Fitting a nanobody to isonitrile hydratase

How can a binder cover greasy side chains without leaving the charges beside them short of partners? This site on bacterial isonitrile hydratase poses that problem: its loops and helices mix methionine, leucine and phenylalanine with arginine and aspartate. All structures and binding effects here are computed estimates, untested by experiment.

Target sequence: MRIAFLLFPALTQLDLTGPAQVLARLGGDARLDLVWRSLDPVMTDAGFAILPTATFDDVKAADLLCIPGGIGVNAVIADDDAMTWVERVGTDASWVTSVCTGSLILGAAGLLRGHRATSHWAWREMLPLFGAIPTAERVVVDRNRVTGGGVTAGIDFALSLTALLRGEDHARAVQLSMEYDPAPPFDAGSPSRAGKALVADFQARMARLAPGREEELRALASKRGFAAL

Starting nanobody: QVQLQESGGGLVQPGGSLRLSCTASESTVRFLYAGWYRQISGKERELVARIIVGSGRSDYSDSVKGRFTITRDNTKNTVYLQMNSLKRGDTAVYYCNAILAEDYFKFMIWGQGTQVTVSS

Computed backbone of the complex, before any changes:
């Protein structure tokens, strides 16, 4: 079983490394590849780089495709080579998956049309641009599309995926082996829990520091042949 | 709105030197990563040099290795590309790309580009 993660500049590294740590424990013949256009180090949003294990030319197909998200998502959607690879691999994959805003890349590749899907809470309502049905759950399973919410949801997502691939007993063993029993010290992990003021502060900062990100995504969707909403 | 202000481009003869600079417009932001990319007319944009701010590690494309040096000055919130022994094939628009942070919030931004022309 080949598991291919798209690795791209400015990804949220935990969107990749969280599920990768879980899926590295699938056992059997499961193998993980971190795929980019070259083997040069890929800069993450966390101030360090990750080395790809393979290139687009090395990986023509995969049994499971996983797309992380991050501030580099729009750049990936604008990258014809990357999108051709996502389309090709995703079309033939047994499992087509994402974490966080990685679902926007899947959507832009045409892989979420008519599917229930989720994303990071701040971006989930953009999924209809690509014909996807936004679903406010931490992990959404719709046929062979499995999408996780923001960042840390990637660990939950990967455990759910492990249960689909290896059964619930194996997934529980992996969960225990990772000591995955979160006890967050605060209750601000979602918009409804964080309260309106904290959500508004986050949205205001996003608008000031990253203006036009939504409009750019809409323009990219239009350029790729999706209807305006 | 935060911007990357690029400068230092221009016309230079083969064998000459230029120094590009890229400055973040607001003092509340800091570089996590910076890279210089170039777009040669009719070609895709390509990485030239990059610096990882935390470690200070620099990486270069093979075509510029030994001739170009990327550095930064934290006190000026600026990243530099020193370009020596310039060749006609280095003629391109050079773009600064950065991952920046303001407190916990991270974002990626491109500069407007600056033209470098190597011609006699």
């Amino acid at each position: 079983m080949r598991i291919a993660f798209l690795l791209f500049p400015a990804l949220t590294q935990l969107d990749l490394t969280g599920p990768a740590q879980v899926l590295a424990r699938l056992g059997g013949d499961a193998r993980l590849d971190l795929v980019w256009r070259s083997l040069d180090p890929v800069m993450t949003d966390a101030g360090f780089a990750i080395l790809p294990t393979a290139t687009f030319d090395d990986v023509k197909a995969a049994d499971l495709l996983c797309i992380p998200g991050g501030i580099g998502v729009n750049a990936v959607i604008a990258d014809d080579d990357a999108m051709t690879w996502v389309e090709r691999v995703g079309t033939d994959a047994s499992w087509v998956t994402s974490v966080c805003t990685g679902s926007l890349i899947l959507g832009a590749a045409g892989l979420l049309r008519g599917h229930r899907a989720t994303s990071h809470w701040a971006w989930r309502e953009m999924l209809p641009l690509f014909g996807a049905i936004p679903t406010a759950e931490r992990v959404v399973v719709d046929r062979n599309r499995v999408t996780g919410g923001g960042v840390t949801a990637g660990i939950d997502f990967a455990l759910s995926l492990t249960a689909l691939l290896r059964g619930e007993d194996h997934a529980r063993a992996v969960q225990l082996s990772m000591e995955y029993d979160p006890a967050p010290p605060f209750d601000a992990g979602s918009p409804s829990r964080a309260g309106k003021a904290l959500v508004a502060d986050f949205q205001a900062r996003m608008a000031r520091l990253a203006p036009g990100r939504e409009e750019e995504l809409r323009a990219l969707a239009s350029k790729r042949g999706f209807a305006a909403l | 709105q935060v911007q990357l202000q690029e400068s230092g481009g221009g016309l230079v003869q083969p064998g000459g030197s230029l120094r590009l600079s890229c400055t973040a417009s607001e003092s509340t932001v800091r570089f996590l990563y910076a890279g210089w990319y170039r777009q040669i007319s009719g070609k895709e944009r390509e990485l030239v040099a990059r610096i990882i701010v935390g470690s200070g590690r620099s990486d270069y494309s093979d075509s510029v290795k030994g001739r170009f040096t990327i550095t930064r000055d934290n006190t000026k919130n600026t990243v530099y590309l020193q370009m020596n022994s310039l060749k006609r094939g280095d003629t391109a628009v050079y773009y600064c790309n950065a991952i920046l942070a303001e407190d916990y919030f991270k974002f990626m931004i491109w500069g407007q580009g600056t033209q470098v022309t190597v011609s006699s």

Each round mutates the working design, meaning the best nanobody so far, and is compared with it. Residues belong to the nanobody unless marked as the target's.

Round 1. Would Tyr33 to Phe, Phe105 to His and Phe107 to Leu change how the nanobody binds?

Prediction: Yes, it binds far more weakly. In the starting design, Tyr33 of CDR1 rests on target Met43. In CDR3, Phe105 nestles among target Phe202, Arg205, Met206 and Leu209, and Phe107 meets that same leucine. The variant cannot be placed reliably, so its contacts are unknown. Smaller, more polar histidine may suit the greasy patch poorly. The starting design stays.

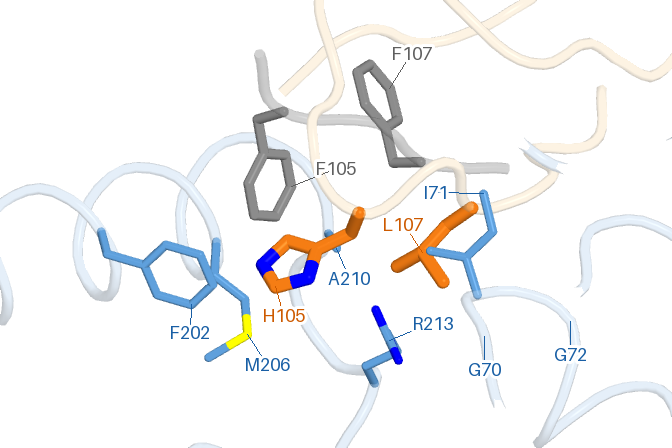
Phe105 to His and Phe107 to Leu, overlaid on the earlier pose, with old side chains gray, new ones orange and target residues, including Ile71, Phe202 and Met206, blue. These views use one predicted model apiece and draw its polar contacts as dashes; a bond that most other predictions lack is treated as absent in the text.

Round 2. Compared with the working design, does a version with Glu26 to Ile, Glu102 to Ser and Lys106 to Glu bind better?

Prediction: No, binding declines sharply. Beforehand, Glu26 forms a salt bridge with target Arg208, Glu102 pairs with target Arg205 and Arg208, and Lys106 hydrogen-bonds to the backbone of target Asp45. No dependable pose emerges afterward. Removing the arginines' partners while putting an acid near an aspartate plausibly spoils the charge match. These mutations are dropped.

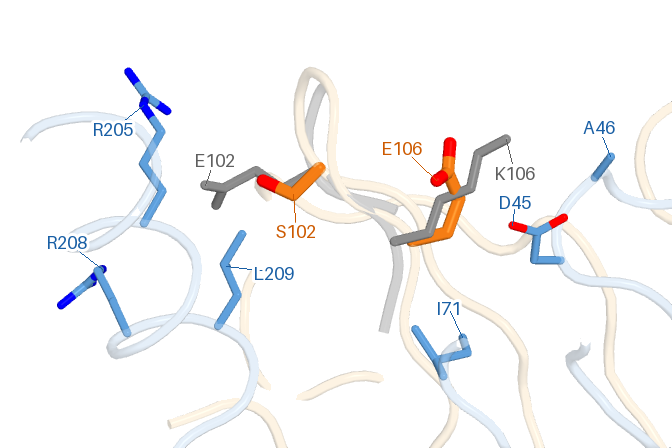
Glu102 to Ser and Lys106 to Glu, with target Asp45, Arg205 and Arg208.

Round 3. Do Tyr33 to His and Arg50 to Trp improve complementarity at the interface?

Prediction: Yes, binding improves. His33 keeps tyrosine's contact with target Met43. In CDR2, Arg50 only grazes target Pro41 and Met43, whereas Trp50 settles against the methionine. A broad aromatic ring suits that flexible, sulfur-bearing side chain and may explain the gain, though the two mutations are not tested separately. The variant becomes the working design despite losing the salt bridge from Glu26 to target Arg208.

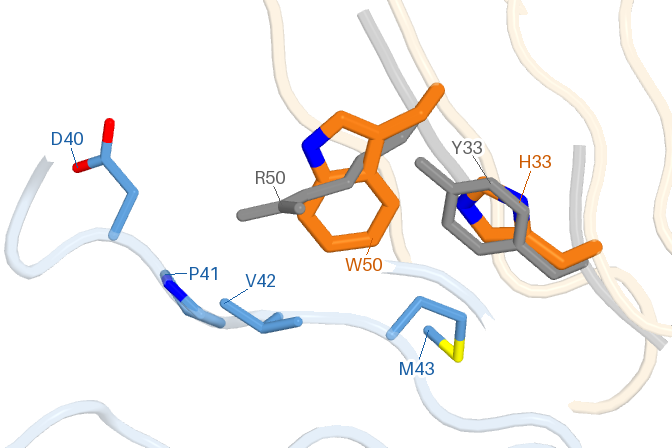
Arg50 to Trp and Tyr33 to His, with target Pro41 and Met43.

Round 4. Do Leu32 to Glu, Glu102 to Tyr and Phe105 to Val make the nanobody stickier?

Prediction: No, much less sticky. Leu32 lightly brushes target Asp45, so a glutamate there risks repulsion. Tyrosine lacks the charge that Glu102 offers the target's arginines, and valine is probably too short to fill in for Phe105. With no trustworthy pose, these remain inferences, and the variant is set aside.

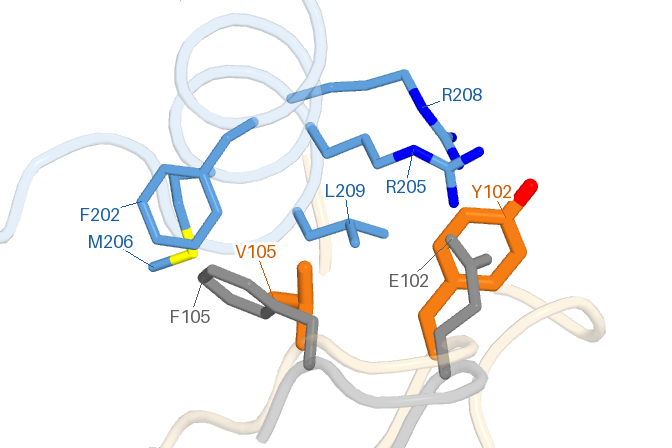
Phe105 to Val and Glu102 to Tyr, with target Phe202, Arg205, Arg208 and Leu209.

Round 5. Would Tyr104 to Ala, Lys106 to Ile and Phe107 to Tyr leave the nanobody binding any differently?

Prediction: Yes, far more weakly. Tyr104 lies against target Phe202 and Arg205 in the working design, and alanine removes its ring. Isoleucine has no side-chain donor for the backbone of target Asp45, while Tyr107 would bring a hydroxyl toward greasy target Leu209. The new arrangement is too uncertain to show which matters most. Nothing is carried forward.

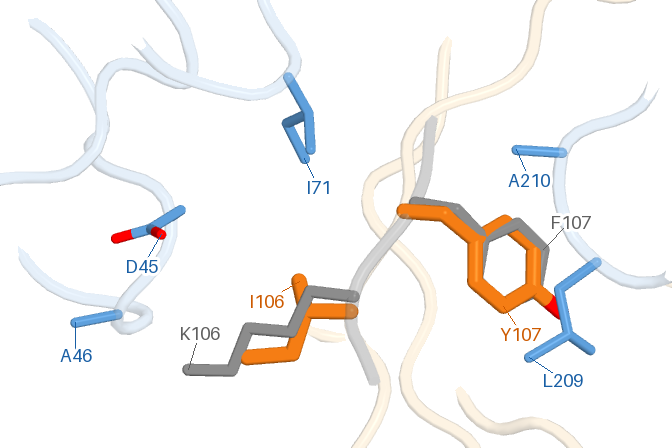
Phe107 to Tyr and Lys106 to Ile, with target Asp45, Ile71 and Leu209.

Round 6. Is binding better than the working design's with Glu102 to Arg, Phe105 to Ser and Phe107 to Leu?

Prediction: No, it declines steeply. Arginine puts a positive charge where Glu102 pairs with target Arg205 and Arg208, and both phenyl rings covering target Leu209 disappear. Repulsion and lost hydrophobic burial are likely causes, although the model finds no convincing placement. The working design is unchanged.

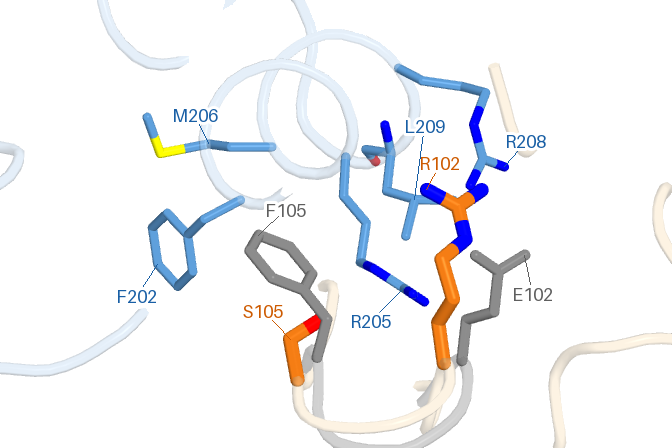
Phe105 to Ser and Glu102 to Arg, overlaid on the earlier pose, with target Arg205, Met206, Arg208 and Leu209.

Round 7. Do Ile52 to Val, Arg57 to Lys and Tyr104 to Asn improve the fit to the target?

Prediction: No, binding worsens greatly. Position 52 shifts its contact from target Met43 to target Gly47, and position 57 has no lasting contact either way. Asn104 hydrogen-bonds to target Arg205 but gives up tyrosine's packing against that residue and target Phe202. The new bond may be poor compensation for a ring. The mutations are discarded.

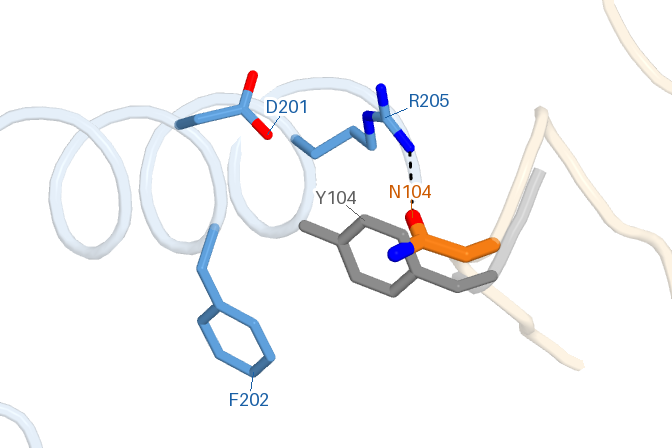
Tyr104 to Asn, with target Asp201, Phe202 and Arg205.

Round 8. Do Leu32 to Val, Ile52 to Thr and Tyr104 to His make a stickier binder?

Prediction: No, a less sticky one. Val32 skims target Asp45, as leucine does, and also target Gly47. Thr52 preserves the contact with target Met43. The clearest change is at His104, which leaves target Phe202 and scarcely reaches target Arg205, suggesting that the smaller ring covers too little of the helix. The working design stands.

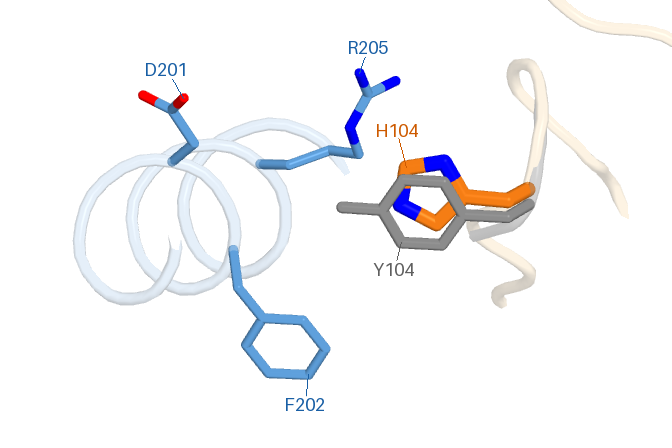
Tyr104 to His, with target Asp201, Phe202 and Arg205.

Round 9. Would Leu32 to Val, His33 to Asn and Asp59 to Glu alter binding?

Prediction: Yes, binding is stronger. Asn33 stays against target Met43 and adds a hydrogen bond to the backbone of target Thr44, a natural role for a compact amide and a plausible source of the gain. Val32 touches the target only lightly, and position 59 still has no steady partner. Elsewhere, Trp50 picks up target Ala49 and Ile99 picks up target Ile71. All three mutations join the working design.

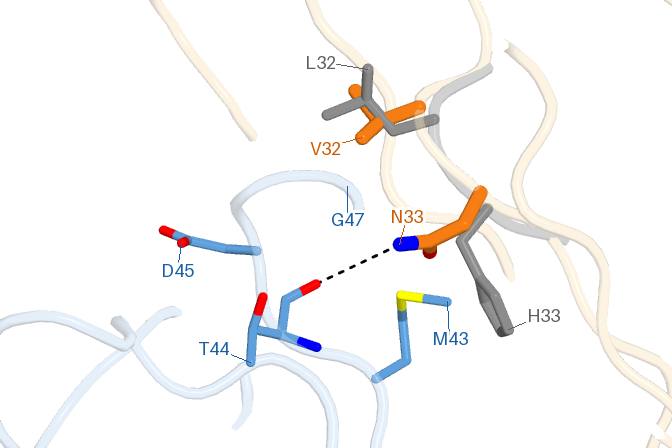
His33 to Asn and Leu32 to Val, with target Met43, Thr44, Asp45 and Gly47.

Round 10. Compared with the working design, does a version with Val29 to His, Ile99 to Leu and Phe107 to Tyr bind better?

Prediction: No, binding declines greatly. Leu99 trades isoleucine's hydrophobic partners, target Ala10 and Ile71, for target Asp45, so side-chain branching may matter here. Tyr107 still meets target Leu209, which His29 now grazes. Lys106 also loses its hydrogen bond to the target backbone, and framework Glu44 comes near the like charge of target Asp79. The variant is rejected.

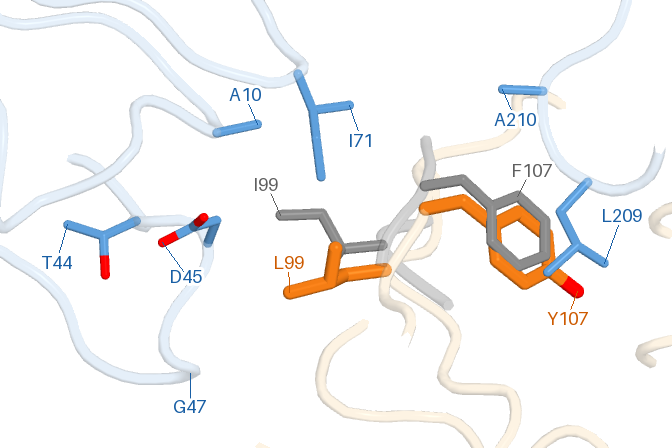
Ile99 to Leu and Phe107 to Tyr, with target Ala10, Asp45, Ile71 and Leu209.

Round 11. Do Val53 to Ala, Arg57 to Leu and Ala101 to Val improve complementarity?

Prediction: Yes, binding improves. None of these positions holds a steady target contact before or after, so their own contacts do not explain the result. Elsewhere, Asp103 gains a salt bridge with target Arg205, Tyr104 a hydrogen bond to target Asp201, and Ile99 a contact with target Asp45. The mutations may act indirectly, by adjusting how CDR3 sits. All three are kept.

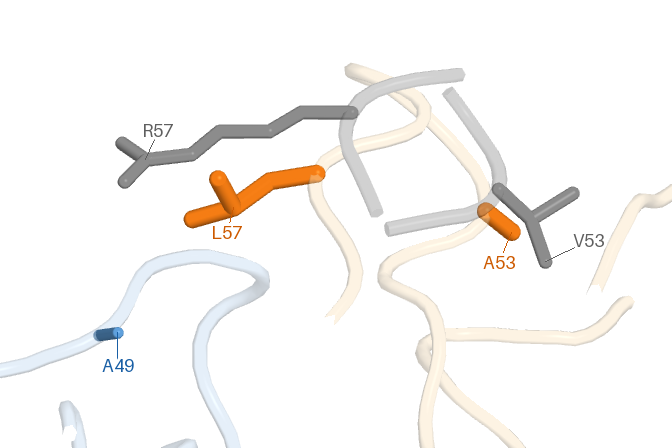
Arg57 to Leu and Val53 to Ala, with target Ala49.

Round 12. Do Ile52 to Lys, Ile99 to Asn and Glu102 to Asp make the nanobody stickier?

Prediction: No, far less sticky. Ile52 now rests on target Gly47 and Phe48, and Ile99 on target Ala10, Asp45 and Ile71. Polar replacements probably suit these mostly nonpolar surfaces badly. Asp102 keeps the negative charge but may be too short to reach both target arginines. No reliable pose is available to check this, and the mutations are dropped.

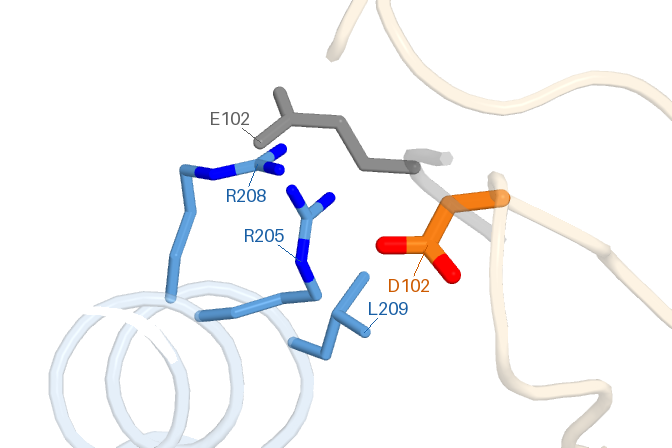
Glu102 to Asp, with target Arg205, Arg208 and Leu209.

Round 13. Would Leu57 to Met, Asp103 to Trp and Phe107 to Arg leave the nanobody binding any differently?

Prediction: Yes, much more weakly. Leu57 has no steady contact to lose, but tryptophan cannot reproduce the salt bridge from Asp103 to target Arg205, and Arg107 puts a charge where a ring covers target Leu209. Either could be costly, though the variant's placement is unresolved. It is not adopted.

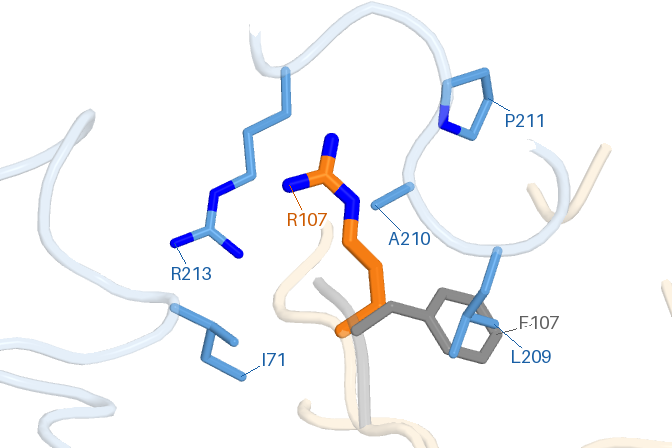
Phe107 to Arg, with target Ile71, Leu209 and Arg213.

Round 14. Is binding better than the working design's with Glu59 to Gln, Glu102 to Leu and Phe105 to Asp?

Prediction: No, it declines sharply. Glu59 by now touches target Pro41 close to target Asp40, and glutamine keeps the contact without the like charge. Leu102 retains the backbone hydrogen bond to target Arg205 and the contact with target Leu209, but forfeits the salt bridges. Asp105 pairs with target Arg205 and still meets target Leu209, yet abandons target Phe202 and Met206. Trp50 and Ile52 also lose target Pro41 and Phe48, respectively. The new charge pair apparently cannot repay these losses, and the working design stays.

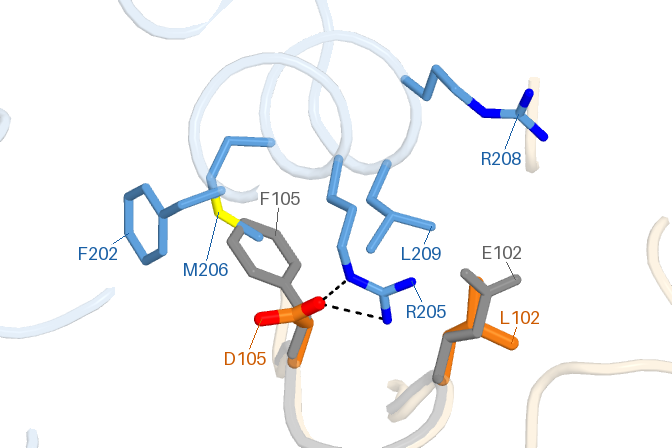
Phe105 to Asp and Glu102 to Leu, with target Phe202, Arg205, Met206, Arg208 and Leu209.

The best design overall comes from round 11 and carries Val32, Asn33, Trp50, Ala53, Leu57, Glu59 and Val101. It is predicted to bind far better than the start, with moderate confidence in the modelled interface.

Final nanobody: QVQLQESGGGLVQPGGSLRLSCTASESTVRFVNAGWYRQISGKERELVAWIIAGSGLSEYSDSVKGRFTITRDNTKNTVYLQMNSLKRGDTAVYYCNAILVEDYFKFMIWGQGTQVTVSS

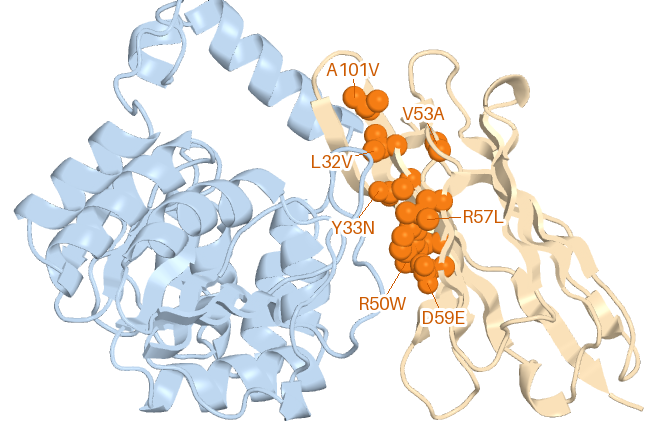
The final complex, with the target pale blue, the nanobody pale orange and side chains that differ from the start as orange spheres.

What does this target want from a binder? Mutations always come in groups here, so each preference is an inference. Along the target helix, the predictions favor aromatic rings beside acids: Tyr104, Phe105 and Phe107 over the stretch from target Asp201 to Leu209, Glu102 facing target Arg205 and Arg208, and Asp103 sharing target Arg205.

At the target's loops, they favor a broad ring at nanobody position 50 and a small amide at 33 around target Met43, isoleucines at 52 and 99 for nonpolar packing, and Lys106 as a donor to the backbone of target Asp45. They disfavor shrinking the CDR3 rings or making them more polar, and shortening, neutralizing or reversing the charged side chain of Glu102.